Scientist: A lysine on a helix of this bacterial zinc transporter lies against both chains of an antibody Fv, held by nonpolar side chains and a salt bridge. I want to understand the site around it.

The target sequence is: MSEKSTIEKLQILLPHWVEHNNNHEAEFSKWAEAAGQAGEKSLAELLNKAVASMAATDAILKEALKLVGGPGKEHHHHHHHGHDHDHDHHHN

The starting Fv is: VH: EVQLVQSGAEVKKPGSSVKVSCKASGGSFGTSVISWVRQAPGQGLEWMGAIIPGLDMTNYAQKFQGRVTITADESTSTAYMELSSLRSEDTAVYYCARLDLRGGWITYWGQGTLVTVSS VL: NFMLTQPHSVSESPGKTVTISCTRSSGSISKILIQWYQQRPGSAPTTVIYENSKRPSGVPDRFSGSIDSSSNSASLTISGLKTEDEADYYCQSLDISELYGVFGGGTKLTVL

Structure prediction before any mutation:
Amino acid sequence: MSEKSTIEKLQILLPHWVEHNNNHEAEFSKWAEAAGQAGEKSLAELLNKAVASMAATDAILKEALKLVGGPGKEHHHHHHHGHDHDHDHHHN
Amino acid sequence: EVQLVQSGAEVKKPGSSVKVSCKASGGSFGTSVISWVRQAPGQGLEWMGAIIPGLDMTNYAQKFQGRVTITADESTSTAYMELSSLRSEDTAVYYCARLDLRGGWITYWGQGTLVTVSS
Amino acid sequence: NFMLTQPHSVSESPGKTVTISCTRSSGSISKILIQWYQQRPGSAPTTVIYENSKRPSGVPDRFSGSIDSSSNSASLTISGLKTEDEADYYCQSLDISELYGVFGGGTKLTVL
């Protein structure tokens, strides 16, 4: 498989990183709620602050994805490739 | 369901201050961008500033720097905008607007608060 | 900083199609995300397009958004115009890294 450019790699990586961060945010939010219910107010506040920080980071990564021209094909898992490899179809 | 309910209309004298509240329900308050936007009579929308409540991170439009203060209270899911040294040209409807950073960038708007500045 | 410029007004007949432009003064329109808001008289704005071209639930599919790099503009297109579409329309961008928003000047749509 030919080597991808830096931009092509980032088009794949940026959506992946955002998805990974969303999973961590969901776990942090769940444990912040549990900590609050256990009376650990300062701990819940720190976990919620971590969630807010990651949410802001994800928004900045979305802006970065826009700068590189949007997600790459392999992010979609959509398959590829077609028959008659001579470009019967392209996916944006 | 995301809702934003703002405090009621106010009549103010020049040189005084006004503080408008915006109570959010539904969604995640701490991961939102809460913006304040005003609209003078017959005019367009003017961005004043914003806060990310969970980070206590603020920024203000240069025009309002030094006169506007935006705060938030996560325990009540309420944002506040205070505008000081009021002038007659500050007569406007003041809106809060909320965008959740963890979701799509769909903005939800409060109903607006009319502030009238007159002597 | 940049400005977003909209025509002051547009008009078209019921059943026809109208396009409202939103031109970025400096920097590329392709590098930002544009939201579109509808504001009926006496009412708060509501979102009709976000992230350039996506529609919130409940917004009819006759509303569409697009980006044109060659004219450095975003567009809101409303097909099958109805009298209820008479409103002011605003484009906006929000920069999260700087926490800063830019509104277009607004466009009054009249449905004749």

Colleague: That is the target's Lys62, with numbering running sequentially along each chain rather than by an antibody scheme. All the structures here are predicted, and the binding outcomes are computed from them, not measured.

Scientist: Take VL I96Y. Ile96, in CDR-L3, rests on the target's Ala59 and hydrogen-bonds through its backbone to Glu63. True or false: this design would outperform the starting Fv.

Colleague: False, it is predicted to underperform. The complex has no reliable modelled arrangement, so I can't say what the tyrosine touches or why it does worse. The starting Fv remains the current lead.

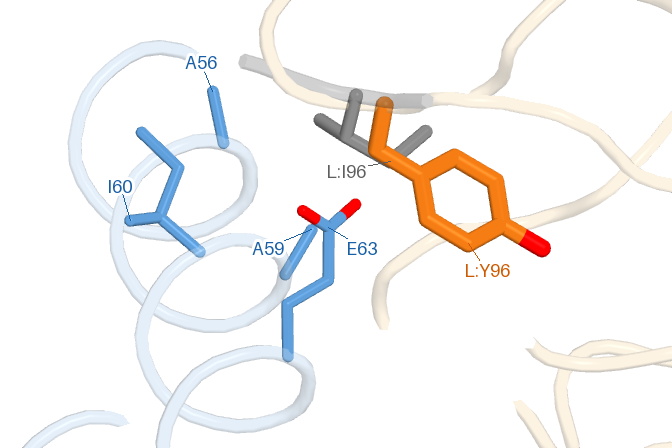
VL I96Y is shown near target Ala56, Ala59, Ile60 and Glu63, with the old side chain gray, the new one orange and target residues blue. Each close-up shows one of several predicted models, with close polar atoms joined by dashes; the text goes by what most predictions agree on, which may be fewer bonds.

Scientist: VH Leu101, in CDR-H3, covers the target's Ala55 and Ala56. Say whether L101D raises binding.

Colleague: It doesn't; it lowers predicted binding. Again the placement is too uncertain to read contacts from. A plausible reason is that alanines offer a carboxylate nothing in return for the water it would lose. Leucine stays.

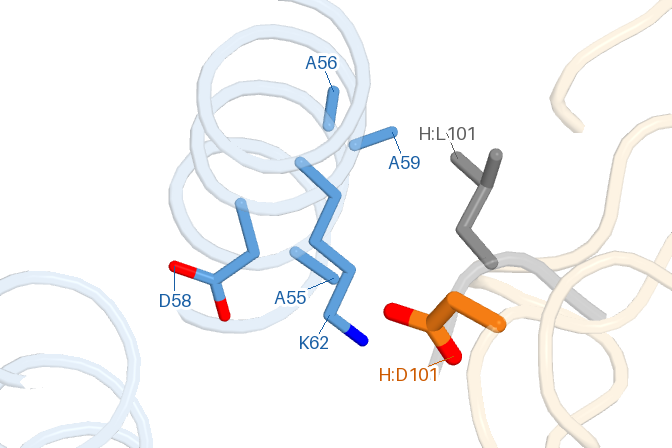
VH L101D is shown with target Ala55, Ala56, Asp58, Ala59 and Lys62.

Scientist: VL Leu33, in CDR-L1, lies against the target's Lys62 and Lys66. Were the binder to carry L33Y, how would it fare?

Colleague: Likely better than the current lead, by the prediction. Tyrosine keeps contact with both lysines and adds a hydrogen bond to the Lys62 backbone. VL Ser97 also gains backbone and side-chain hydrogen bonds to the target's Glu63. The ring probably suits the lysines' hydrocarbon stems while the hydroxyl anchors it. L33Y is carried forward.

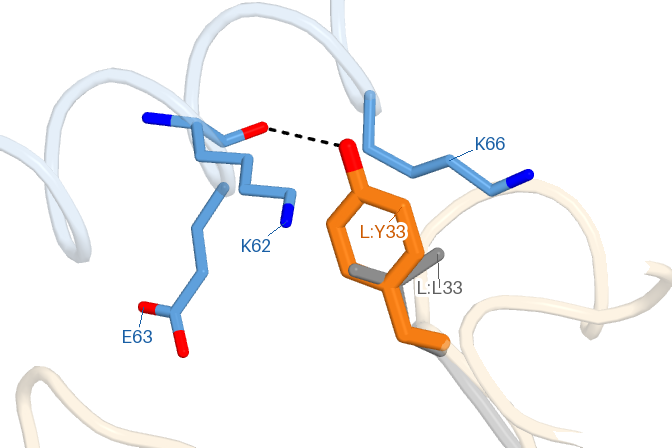
VL L33Y is shown with target Lys62, Glu63 and Lys66.

Scientist: VL Asn52, in CDR-L2, only grazes the target's Lys66. What does N52D do to affinity?

Colleague: It raises the predicted affinity. Aspartate forms a salt bridge with Lys66, and the backbone of VL Ile32 gains a hydrogen bond to the same lysine. Since the side chain hardly changes shape, the negative charge is the likely cause. The current lead now carries VL L33Y/N52D.

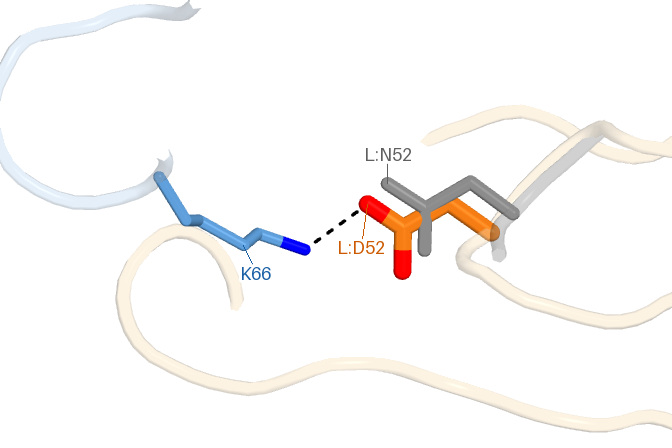
VL N52D is shown beside target Lys66.

Scientist: Back to VL Ile96, with its side chain on the target's Ala59 and its backbone bonded to Glu63. Is I96R an improvement over the current lead?

Colleague: No, it's a predicted step backward. Arginine keeps those interactions and also lies against Glu63, but forms no salt bridge. The contacts don't explain the drop, though an unpaired charge beside alanine may be costly. Isoleucine stays.

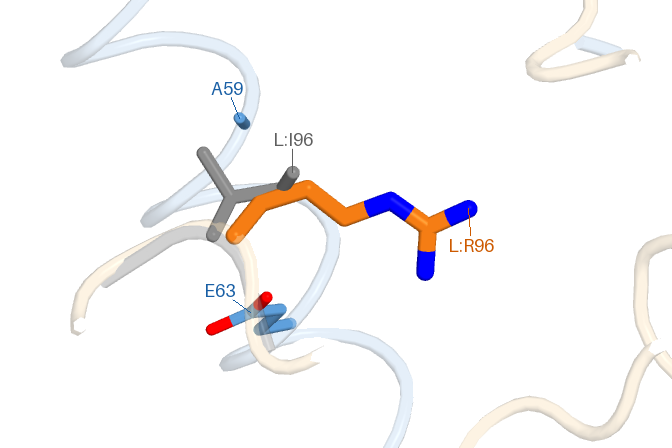
VL I96R is shown with target Ala59 and Glu63.

Scientist: Consider VH R102Y, in CDR-H3. Arg102 leans on the target's Glu25 and Ala55 and makes a salt bridge with Glu25. Does the substitution raise, lower or preserve binding?

Colleague: It is expected to lower it. Tyrosine still meets Glu25 and reaches the target's Val51, but the salt bridge and the Ala55 contact are gone. A neutral ring seems a poor exchange for the charge pair, so arginine is retained.

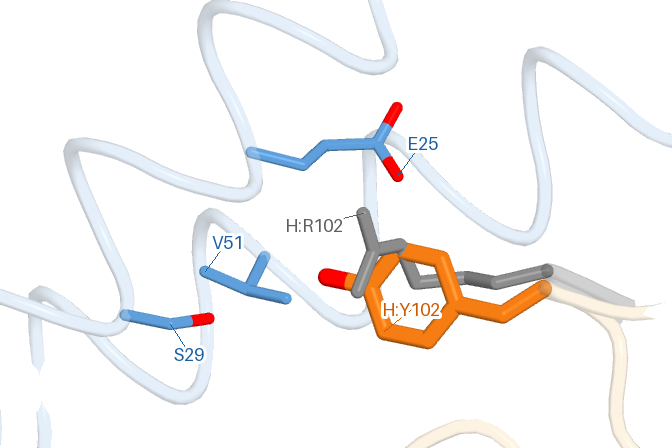
VH R102Y is shown with target Glu25, Ser29 and Val51, the old binder laid onto the new pose.

Scientist: VH Gly54, in CDR-H2, just brushes the target's Lys49 and Ala52. True or false: G54V would outperform the current lead.

Colleague: False, it is predicted to underperform by a wide margin. Valine presses against both residues, while VH Thr31 loses its contact with the target's Val51. A branched side chain may crowd the helix or strain a loop shape that glycine allows. Glycine stays.

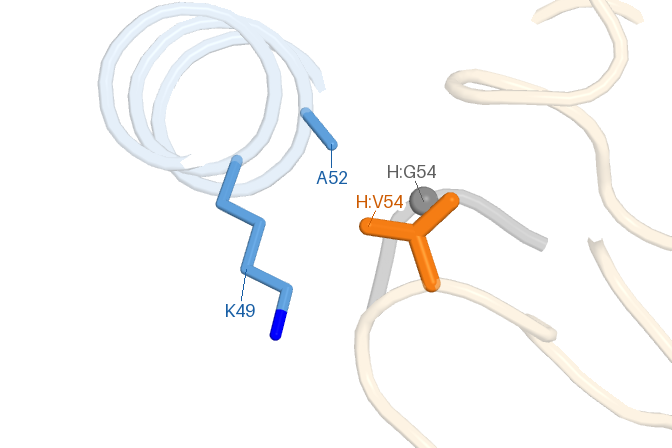
VH G54V is shown with target Lys49 and Ala52.

Scientist: In the current lead, VL Tyr33 lies along the target's Lys62, Glu63 and Lys66 and hydrogen-bonds to the Lys62 backbone. Say whether Y33D raises binding.

Colleague: It doesn't; computed binding falls. Aspartate makes a salt bridge with Lys66, and VH Arg102 gains a hydrogen bond to the backbone of the target's Asn22. But the ring's packing and hydrogen bond vanish, and VL Glu51 no longer packs against Lys62. With VL Asp52 already available to Lys66, another acid probably adds too little to cover those losses. Tyrosine is kept.

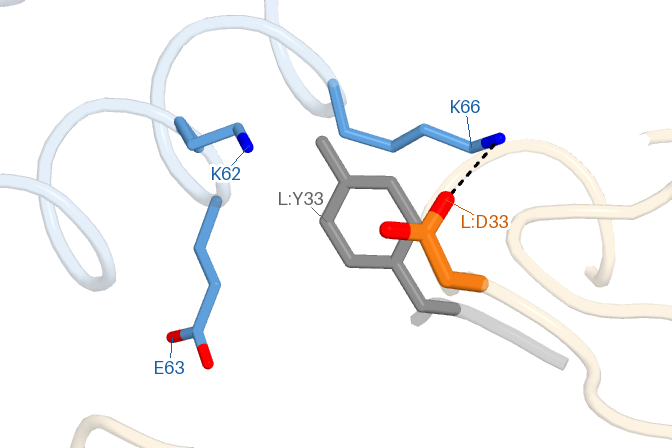
VL Y33D is shown with target Lys62, Glu63 and Lys66.

Scientist: VH Trp105, in CDR-H3, spans the target's Ala59 and Lys62. How would a binder carrying W105L fare against the current lead?

Colleague: Likely worse, according to the prediction. Leucine leaves Ala59 and scarcely reaches Lys62, and VL Glu51 loses its packing against that lysine too. The broad indole apparently fills a space that leucine cannot, so tryptophan remains.

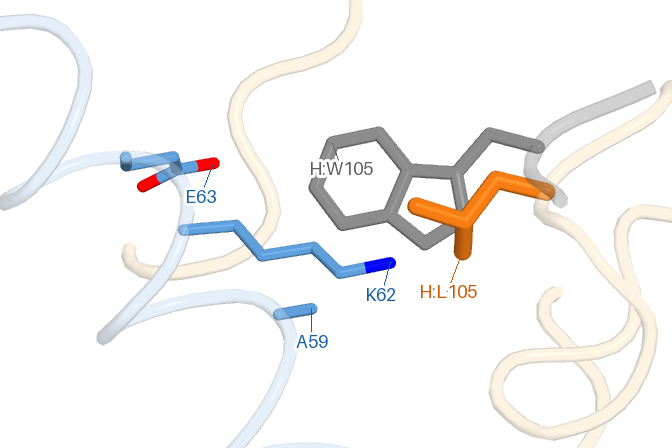
VH W105L is shown with target Ala59, Lys62 and Glu63.

Scientist: Return to VH Arg102, which pairs with the target's Glu25 and touches Ala55. What does R102F do to affinity?

Colleague: It lowers the modelled affinity. Phenylalanine spreads over the target's Glu25, Met54, Ala55 and Asp58, yet cannot form a salt bridge. Both aromatic replacements give up that charge pair and both do worse, which suggests it matters more than wider contact. Arginine stays.

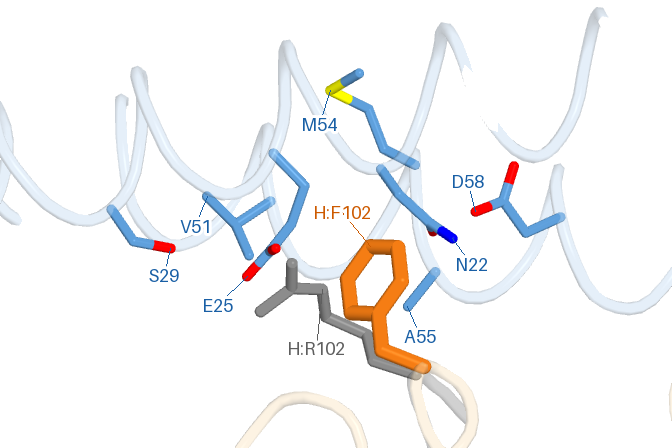
VH R102F is shown among target residues including Glu25, Met54, Ala55 and Asp58.

Scientist: Now take VL I96Y on top of L33Y/N52D. Ile96 still touches the target's Ala59, with its backbone bonded to Glu63. Is this design an improvement?

Colleague: No, it's predicted to be on par. Tyrosine keeps those interactions and adds packing against Glu63 as the binder shifts position. VH Arg102 gains a hydrogen bond to the target's Asn22 backbone, while packing is lost between VH Leu101 and target Ala56, and between VL Glu51 and target Lys62. Gains and losses may cancel. This substitution does worse in the starting Fv, so its effect seems to depend on the surrounding residues. It isn't carried forward.

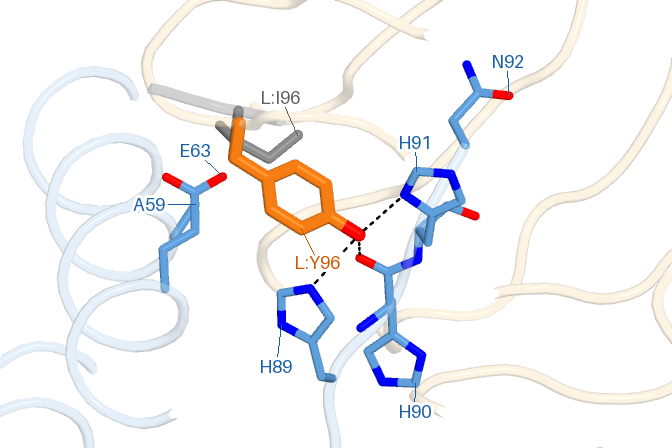
VL I96Y is shown with target Ala59, Glu63 and the stretch from His89 to Asn92.

Scientist: Consider VH L101T, replacing the leucine over the target's Ala55 and Ala56. Does it raise, lower or preserve binding?

Colleague: It lowers predicted binding. Threonine touches the target's Ala59 but lets go of Ala55 and Ala56. Like aspartate, it is smaller and more polar than leucine, so this patch probably needs nonpolar bulk. Leucine is retained.

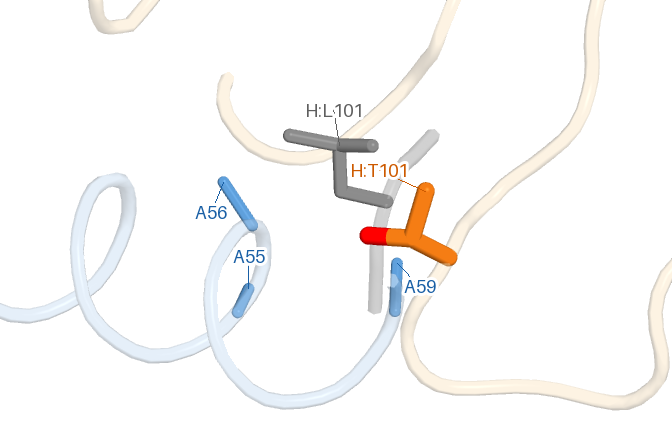
VH L101T is shown with target Ala55, Ala56 and Ala59.

Scientist: VL Lys31, in CDR-L1, rests against the target's Leu67. True or false: K31D would outperform the current lead.

Colleague: False, the two are predicted to tie. Aspartate also rests against Leu67. Neither side chain makes a salt bridge to the target, which may be why reversing the charge matters so little. The current lead keeps lysine.

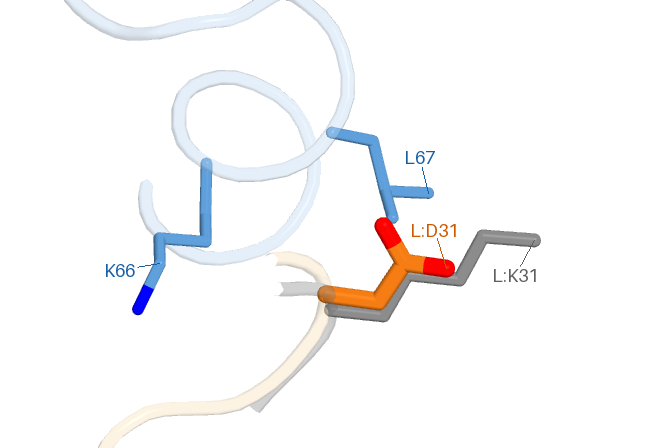
VL K31D is shown with target Lys66 and Leu67.

Scientist: VL Asp95, in CDR-L3, sits close to the target's Glu63, which is also negative. Say whether D95K raises binding.

Colleague: It does, in the prediction. Lysine makes only glancing contact with Glu63, without a salt bridge. The gain therefore probably comes from removing repulsion, perhaps helped by longer-range attraction. D95K joins the current lead.

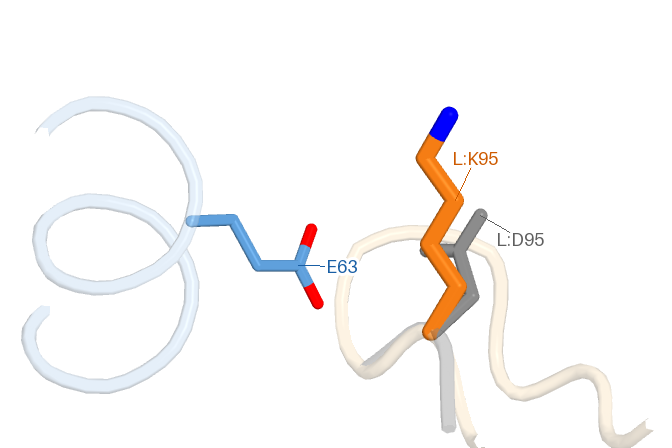
VL D95K is shown beside target Glu63.

Scientist: VH Gly54 still only skims the target's Lys49 and Ala52. Were the binder to carry G54W, how would it fare?

Colleague: It is expected to fare worse than the current lead. Tryptophan lies on the target's Asn48, Val51 and Ala52, but VH Thr31 comes away from Ala55. As with valine, new contact here costs Thr31 some of its own. Size alone doesn't explain it, since the smaller valine suffers more against its own lead, so backbone freedom may matter too. Glycine stays.

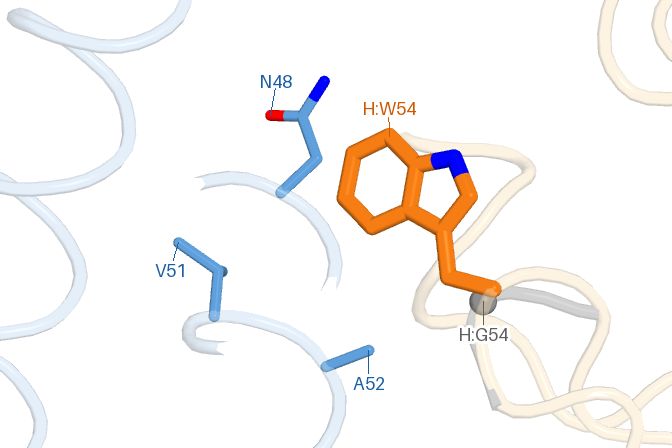
VH G54W is shown with target Asn48, Val51 and Ala52.

Scientist: Which design ranks highest overall?

Colleague: The one carrying VL L33Y/N52D/D95K, with VH unchanged. It is predicted to bind far better than the starting Fv, and its interface is modelled with confidence.

Its sequence is: VH: EVQLVQSGAEVKKPGSSVKVSCKASGGSFGTSVISWVRQAPGQGLEWMGAIIPGLDMTNYAQKFQGRVTITADESTSTAYMELSSLRSEDTAVYYCARLDLRGGWITYWGQGTLVTVSS VL: NFMLTQPHSVSESPGKTVTISCTRSSGSISKIYIQWYQQRPGSAPTTVIYEDSKRPSGVPDRFSGSIDSSSNSASLTISGLKTEDEADYYCQSLKISELYGVFGGGTKLTVL

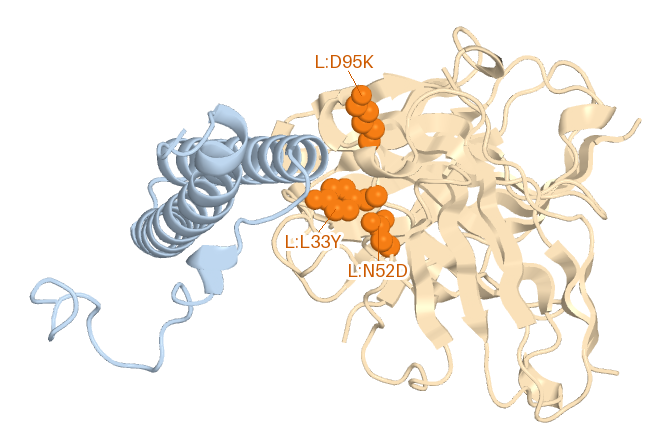
The whole final complex is shown with the target pale blue, the binder pale orange and the VL L33Y/N52D/D95K side chains as orange spheres.

Scientist: So what does this target want from a binder?

Colleague: The predictions favor nonpolar cover for its alanine-rich helical face, with VH Leu101 over Ala55 and Ala56, and VH Trp105 across Ala59 and Lys62. VH Thr31 and Leu55 extend that cover around the target's Ala52, though no substitution tests them directly. At VL 96, neither arginine nor tyrosine improves on isoleucine.

Around that face, they favor matched charges: VH Arg102 for the target's Glu25 and VL Asp52 for Lys66, alongside the untested pairing of VL Glu51 with Lys62. VL 33 is best served by a tyrosine that lies on both lysines and bonds to the target's backbone. The target's Glu63 takes hydrogen bonds from VL Ile96 and Ser97, and prefers lysine to aspartate at VL 95. Charge at VL 31 seems to matter little.

They disfavor replacing VH Gly54 with a branched or bulky residue, shrinking VH Leu101 or Trp105, and trading VH Arg102 for an aromatic ring. A new contact tends to help when the existing ones survive it.